# Fitting a nanobody to a leech ETS domain

The chemical problem at this site is to cover exposed aromatic and aliphatic side chains while accommodating the acids, amides and hydroxyls among them. The target is an ETS domain-containing protein from Helobdella robusta, and the site spans helices, a strand and loops. The binder is a 115-residue nanobody. Every structure here is a computed model, and every outcome is a prediction rather than a measurement.

Target sequence: GCSGQIQLWQFLLELLSDAGNSNFISWEGDGGEFKLVDPDEVARKWGEKKSKPNMNYDKLSRALRYYYDKNIMAKVQGKRYAYKFDFVGLAQALQPPSTNG

Starting nanobody: QVQLQESGGGLVQPGGSLRLSCAASGSVEDFLGMGWYRQPPGKQREWVATIINATDLFYADSVKGRFAISRDNAKNTVYLQMNDLKPEDTAVYYCNAAWYGSASWGQGTQVTVSS

Predicted structure:
Amino acid sequence: GCSGQIQLWQFLLELLSDAGNSNFISWEGDGGEFKLVDPDEVARKWGEKKSKPNMNYDKLSRALRYYYDKNIMAKVQGKRYAYKFDFVGLAQALQPPSTNG
Amino acid sequence: QVQLQESGGGLVQPGGSLRLSCAASGSVEDFLGMGWYRQPPGKQREWVATIINATDLFYADSVKGRFAISRDNAKNTVYLQMNDLKPEDTAVYYCNAAWYGSASWGQGTQVTVSS
Repeated sequence: GCSGQIQLWQFLLELLSDAGNSNFISWEGDGGEFKLVDPDEVARKWGEKKSKPNMNYDKLSRALRYYYDKNIMAKVQGKRYAYKFDFVGLAQALQPPSTNG
Repeated sequence: QVQLQESGGGLVQPGGSLRLSCAASGSVEDFLGMGWYRQPPGKQREWVATIINATDLFYADSVKGRFAISRDNAKNTVYLQMNDLKPEDTAVYYCNAAWYGSASWGQGTQVTVSS
């Protein structure tokens, strides 16, 4: 099946919400930090979700860097495969109630 | 499309408590996560709390120990219990929810902490 509506950040939150996935992705640190414990497995599962059999971590990590410019995520300096959600930026990127509406 | 309705705001004295509710309606099978945000007068919107599933709870430092987020799965409703309220908690409180391919904001509920 194809789910063209799901975004990578939504997919990662889905994986993180299931403790059964802790062998390859888990929350760490304070305030939204997480680690790709097995980055290749995360990339494989993302590829399955999007019907993209050539998905790999290099491609997934490039997609995550796009989120830095959108203020959705940041890379955790000094920690390999570690990222942090920016819940303020994420909420603003979705549908902010900023004007007449 | 999912609609969100906040309720429970009002005027309260310092040290008091309020419980905010954010009820979701519409055709949403699973929520990925829900959060509370607030906009104090003359300031930018700030994050307050997030719940992802019943077990992953995150709080801003300014509210830890005073606020508690929870979820009622049967009612598709998320709550924010606010205790020991202070004048700096005065703000419009918004809820936000995300699910597959979409996200929604509520219209906001005013909380005023004043003697």

Numbering runs sequentially along each chain, not by an antibody scheme. Target residues are labelled as such; all others belong to the binder. Each mutant is built on, and compared with, the running best.

## CDR2 and the CDR3 loop

The predicted outcome of D56→E for engagement of the target is a loss. D56 in CDR2 hydrogen-bonds to target W27, whereas the mutant cannot be docked with confidence. The charge is unchanged, so the extra methylene probably fits poorly here.

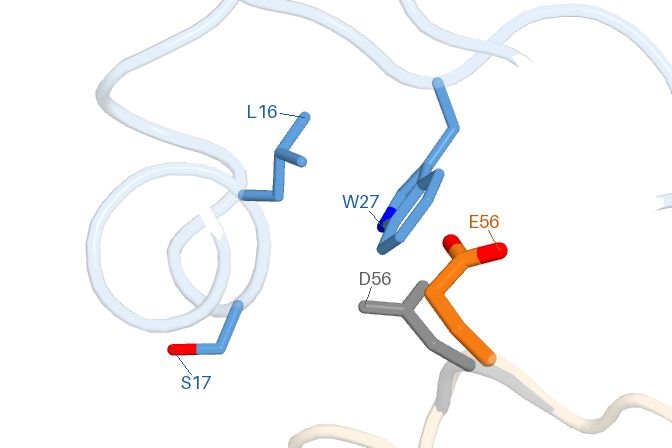
D56→E near target L16, S17 and W27, with the old side chain gray, the new one orange and target residues blue. Only one of the repeated predictions is pictured each time, with dashes for its possible hydrogen bonds; the text follows the consensus of the predictions, so the two can differ.

The modelled effect of I52→L/N96→I/Y100→L on binding is a reduction. Beforehand, I52 rests against target S17 and W27, N96 grazes target L94, and Y100 lies on target I6 and E14, hydrogen-bonding to the latter. No reliable complex emerges afterwards, and the three changes cannot be separated.

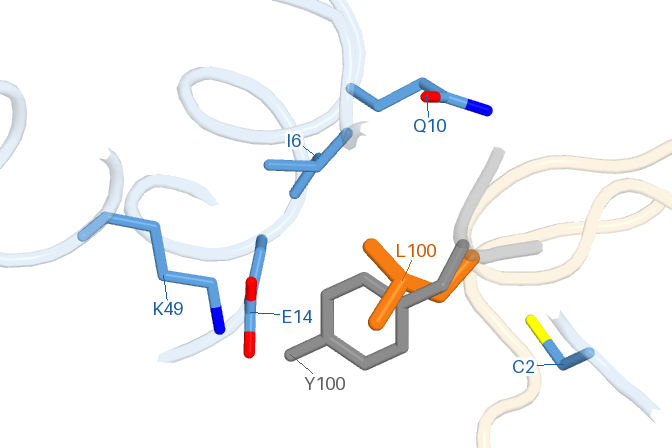
Y100→L with target I6, Q10 and E14.

After I52→V/N53→G/Y100→G/G101→L, the binder is expected to show about the same affinity. The smaller V52 keeps target S17 but loses target W27, while G53, G100 and L101 make only glancing contacts. The tyrosine's ring and hydrogen bond appear dispensable in this combination.

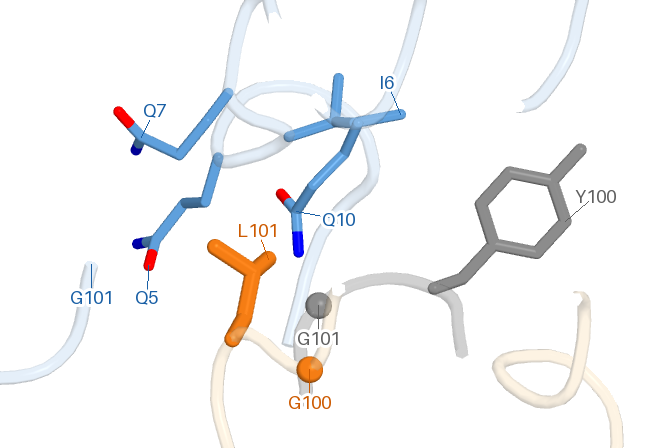
Y100→G/G101→L near target Q5, I6 and Q10, with the old binder laid onto the new pose.

For T55→R, the predicted outcome is essentially no change. T55 has no stable partner, and the longer arginine reaches the backbone of target S17. An exposed hydrogen bond competes with water, which may explain the lack of gain.

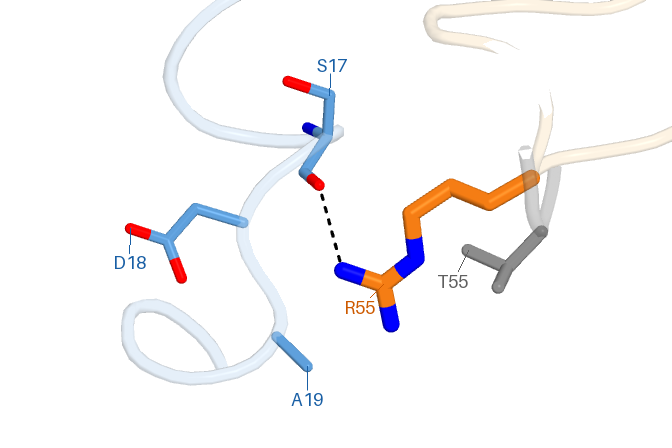
T55→R beside target S17, D18 and A19.

The computed effect of I52→L/N53→G/W99→F is neutral. L52 keeps target W27 and gives up target S17, and positions 53 and 99 lose their faint contacts. Leucine at 52 is therefore unlikely to explain the earlier triple mutant's loss by itself.

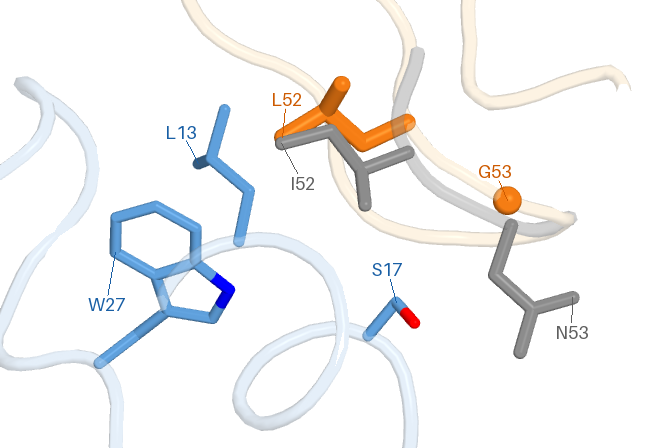
I52→L/N53→G with target L13, S17 and W27.

## Around target W27 and F87

After F58→K, predicted affinity falls. F58 in CDR2 covers target W27, G31 and G32, and with lysine the model finds no convincing pose. Burying a charge in place of a ring is probably costly.

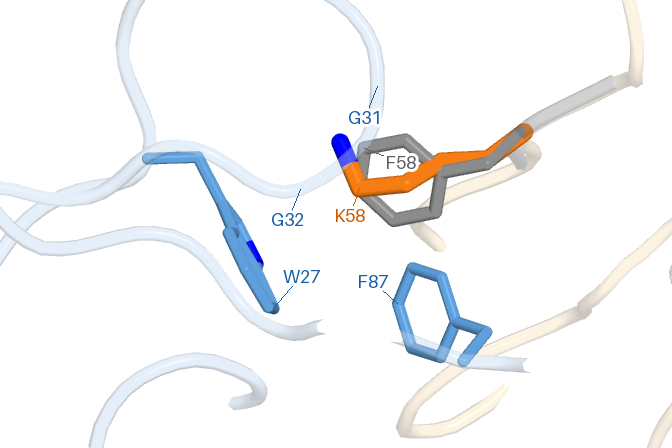
F58→K near target W27, G31, G32 and F87, with the mutant laid onto the earlier pose.

The predicted outcome of T55→R/D56→T/F58→L/A98→I is a large improvement. T56 trades aspartate's hydrogen bond for packing on target W27. L58 also holds that ring and now meets target D30 and F87. In CDR3, I98 reaches target L94 where alanine had no steady contact, while R55 only brushes target S17.

Elsewhere, L32 gains target L13, and the framework rearranges: Y37 swaps target A91 for V88, W47 gains target G31, and T50 leaves target F87. Better nonpolar coverage is a plausible cause, though no single change can take the credit. All four carry forward in the new running best.

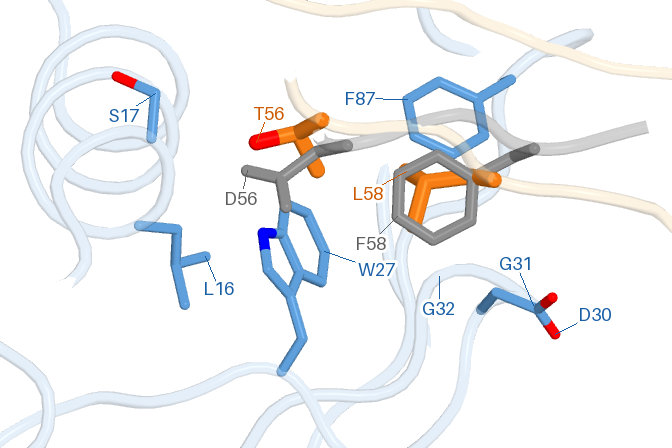
F58→L/D56→T with target W27, D30 and F87.

The modelled effect of L32→S/L57→A/I98→V is weaker binding. L32 in CDR1 covers target W9, Q10 and L13; serine keeps the first, hydrogen-bonds to the second and loses the third. A57 drops a faint contact with target D30, yet V98 adds target W9 and A91 to L94. The contacts do not clearly explain the loss.

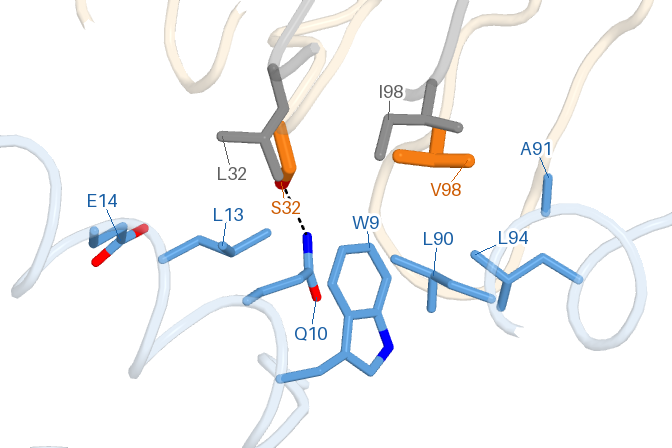
I98→V/L32→S with target W9, Q10, L13, A91 and L94.

After T56→Q/L58→I/Y59→N/A103→H, expected affinity drops sharply. Q56 and I58 still touch target W27, and H103 still meets target L94. However, the backbone hydrogen bond between position 59 and target D30 disappears, as do the contacts of position 58 with target D30 and of L32 with target L13. A poorer seat for CDR2 on that loop may be responsible.

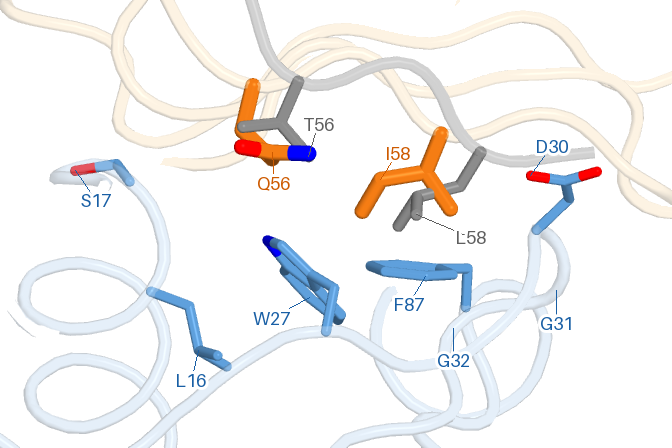
L58→I/T56→Q with target W27, D30, G31 and F87.

For L58→K, the predicted outcome is a large loss. Leucine's contacts with target W27, D30 and F87 give way to an unresolved pose. Lysine alone has now hurt in two backgrounds, suggesting that this spot needs a nonpolar side chain despite the nearby acid.

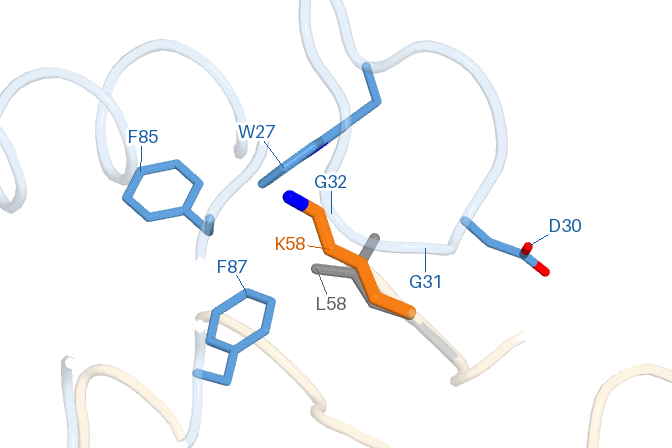
L58→K near target W27, D30 and F87, with the mutant laid onto the earlier pose.

## Along the helix bearing target Q10

The computed effect of L32→G is neutral. Position 32 lets go of target W9, Q10 and L13, and N53 leaves target S17. Meanwhile W99 picks up target L13, Y37 regains target A91, and I98 moves from target L94 to F87. Other residues seem able to compensate for the missing leucine.

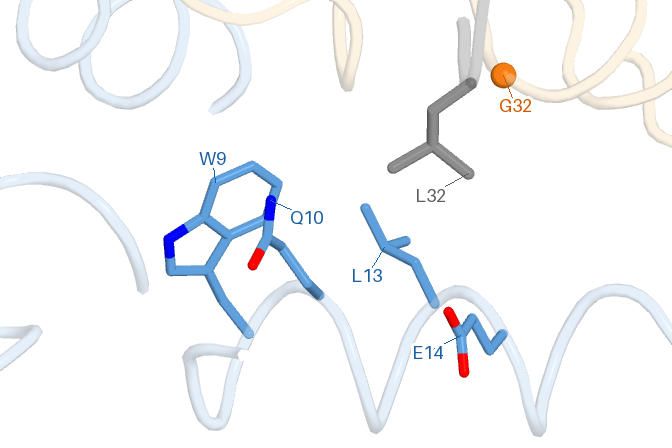
L32→G with target W9, Q10, L13 and E14.

After Y100→L/G101→D/S104→R, predicted affinity is about level with the running best. Y100, which here lies on target Q5 and I6, becomes a leucine that only skims the surface. D101 and R104 stay as peripheral as their predecessors, so this stretch of CDR3 seems tolerant.

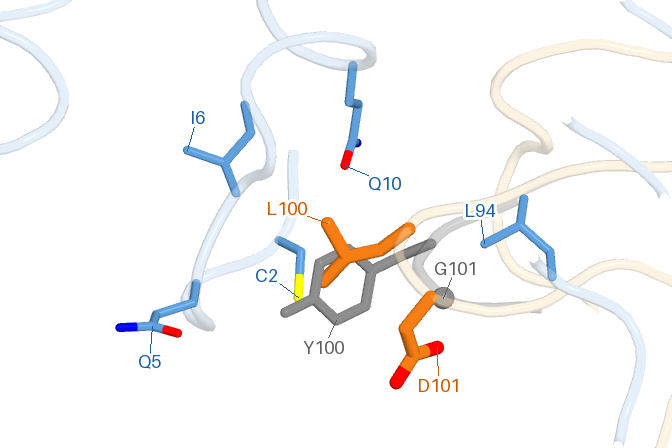
Y100→L/G101→D with target Q5, I6, Q10 and L94.

The modelled outcome of L32→V/I52→P/S102→G is a large loss. V32 only grazes the helix, G102 loses a faint touch, and P52 gives up isoleucine's firm packing on target W27 and F87. N53 also loses its hydrogen bond to target S17, though a few contacts appear elsewhere. Since position 32 tolerates glycine, I suspect the proline, which removes a backbone NH and may distort CDR2.

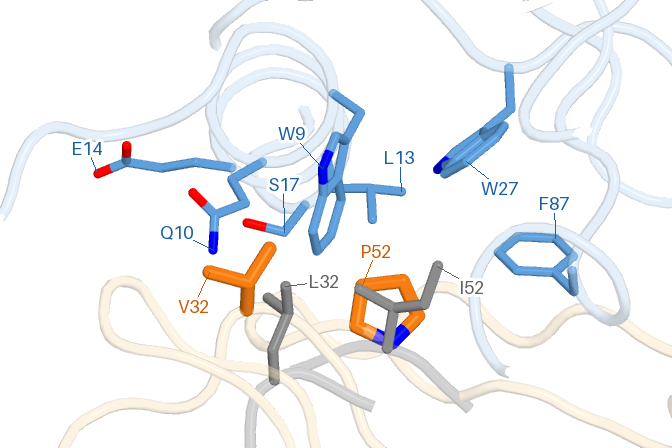
L32→V/I52→P with target Q10, L13, W27 and F87.

The predicted effect of N53→L is an improvement. Asparagine hydrogen-bonds to target S17; leucine gives up that bond but lies against both target S17 and E14. Even polar residues have carbon surface to cover, and leucine likely does so at a lower desolvation cost. This isolated change joins the running best.

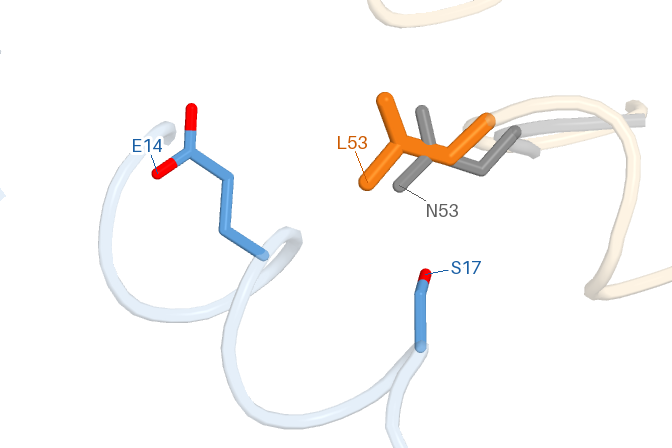
N53→L beside target E14 and S17.

## The CDR2 and CDR3 flanks

After T56→I/L58→V/S102→R/A103→N, the binder is expected to lose a great deal of affinity. I56 keeps target W27 and adds F87 but lacks the hydroxyl of T56, and the hydrogen bond to target S17 goes. V58 leaves target W27 and D30, while R102 and N103 contribute little contact. The pose shifts, moving Y37's hydrogen bond from the backbone of target F87 to that of A91. The CDR2 changes may have unseated the binder.

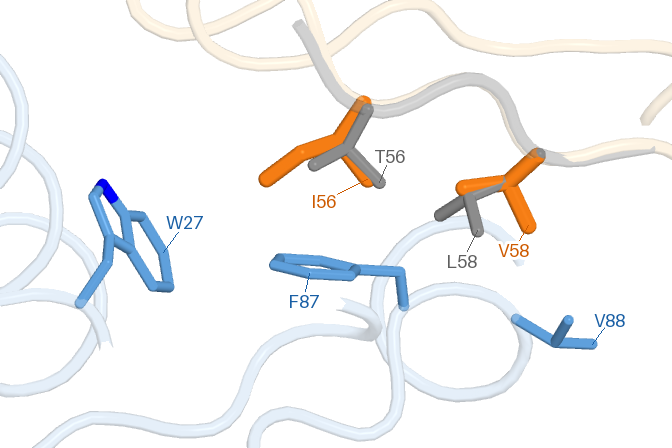
L58→V/T56→I with target W27, F87 and V88, with the old binder laid onto the new pose.

The predicted outcome of Y100→G/G101→D/A103→N is an improvement. Where tyrosine leaned on target Q10, G100 hydrogen-bonds to it through the backbone. N103 keeps alanine's contact with target L94 and adds hydrogen bonds to target Q95 and the backbone of target A91. D101 stays marginal, and I98 gains target W9.

Glycine may let the loop settle where the amide can bond. Each change has already appeared in a mutant that brought no gain, so context seems to matter. All three carry forward.

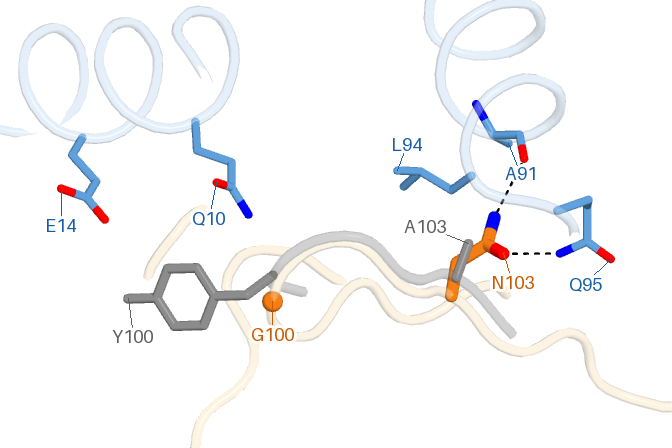
A103→N/Y100→G with target Q10, A91, L94 and Q95.

The computed effect of L53→F/R55→G/T56→K/Y59→S is a steep reduction. F53 and G55 lose steady contact, and K56 turns from target S17 to form a salt bridge with target D30 and a hydrogen bond to the backbone of target G29. S59 preserves its backbone bond. The new ion pair apparently cannot repay the lost hold on target E14 and S17.

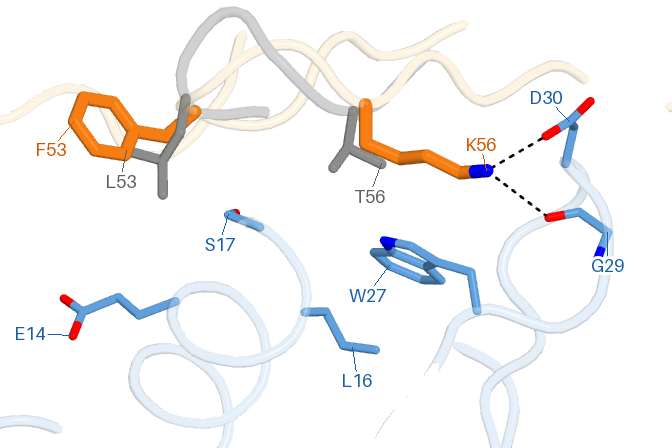
T56→K/L53→F with target E14, S17, W27, G29 and D30.

After I52→S/L57→Y/Y59→F/S102→I, predicted affinity is far lower. Previously, I52 covers target L13 and W27, Y59 bonds to target D30 through its backbone, and L57 and S102 are marginal. The mutant has no trustworthy pose. Serine at a nonpolar contact is a reasonable suspect, but it is not tested alone.

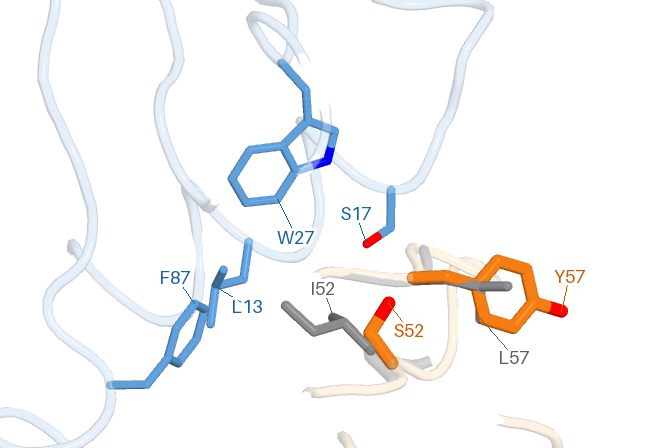
I52→S/L57→Y near target L13, S17, W27 and F87, with the mutant laid onto the earlier pose.

## What this target wants

The best design carries N53→L/T55→R/D56→T/F58→L/A98→I/Y100→G/G101→D/A103→N. It is predicted to bind far better than the start, with a confidently modelled interface.

Final nanobody: QVQLQESGGGLVQPGGSLRLSCAASGSVEDFLGMGWYRQPPGKQREWVATIILARTLLYADSVKGRFAISRDNAKNTVYLQMNDLKPEDTAVYYCNAIWGDSNSWGQGTQVTVSS

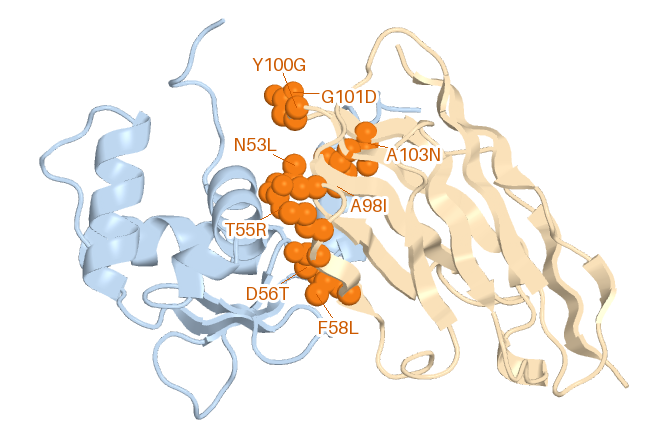
The whole final complex, with the target pale blue, the binder pale orange and side chains that differ from the start as orange spheres.

The predictions favor a nonpolar centre over target L13, W27 and F87: leucine at 58 and an aliphatic residue at 52, supported by framework Y37 and W47. Beside it, they favor leucine at 53 and threonine at 56, which both packs on target W27 and bonds to target S17. Target D30 is held by the backbone of Y59 and a salt bridge from K64.

In CDR3, the favored combination is isoleucine at 98 against target W9 and L94, glycine at 100, and asparagine at 103 bonding to target A91 and Q95. Positions 32 and 55 appear more forgiving.

The models argue most directly against lysine at 58 and glutamate at 56. Proline or serine at 52, β-branched residues at 58, and larger replacements for T56 are also suspect, although these appear only alongside other changes.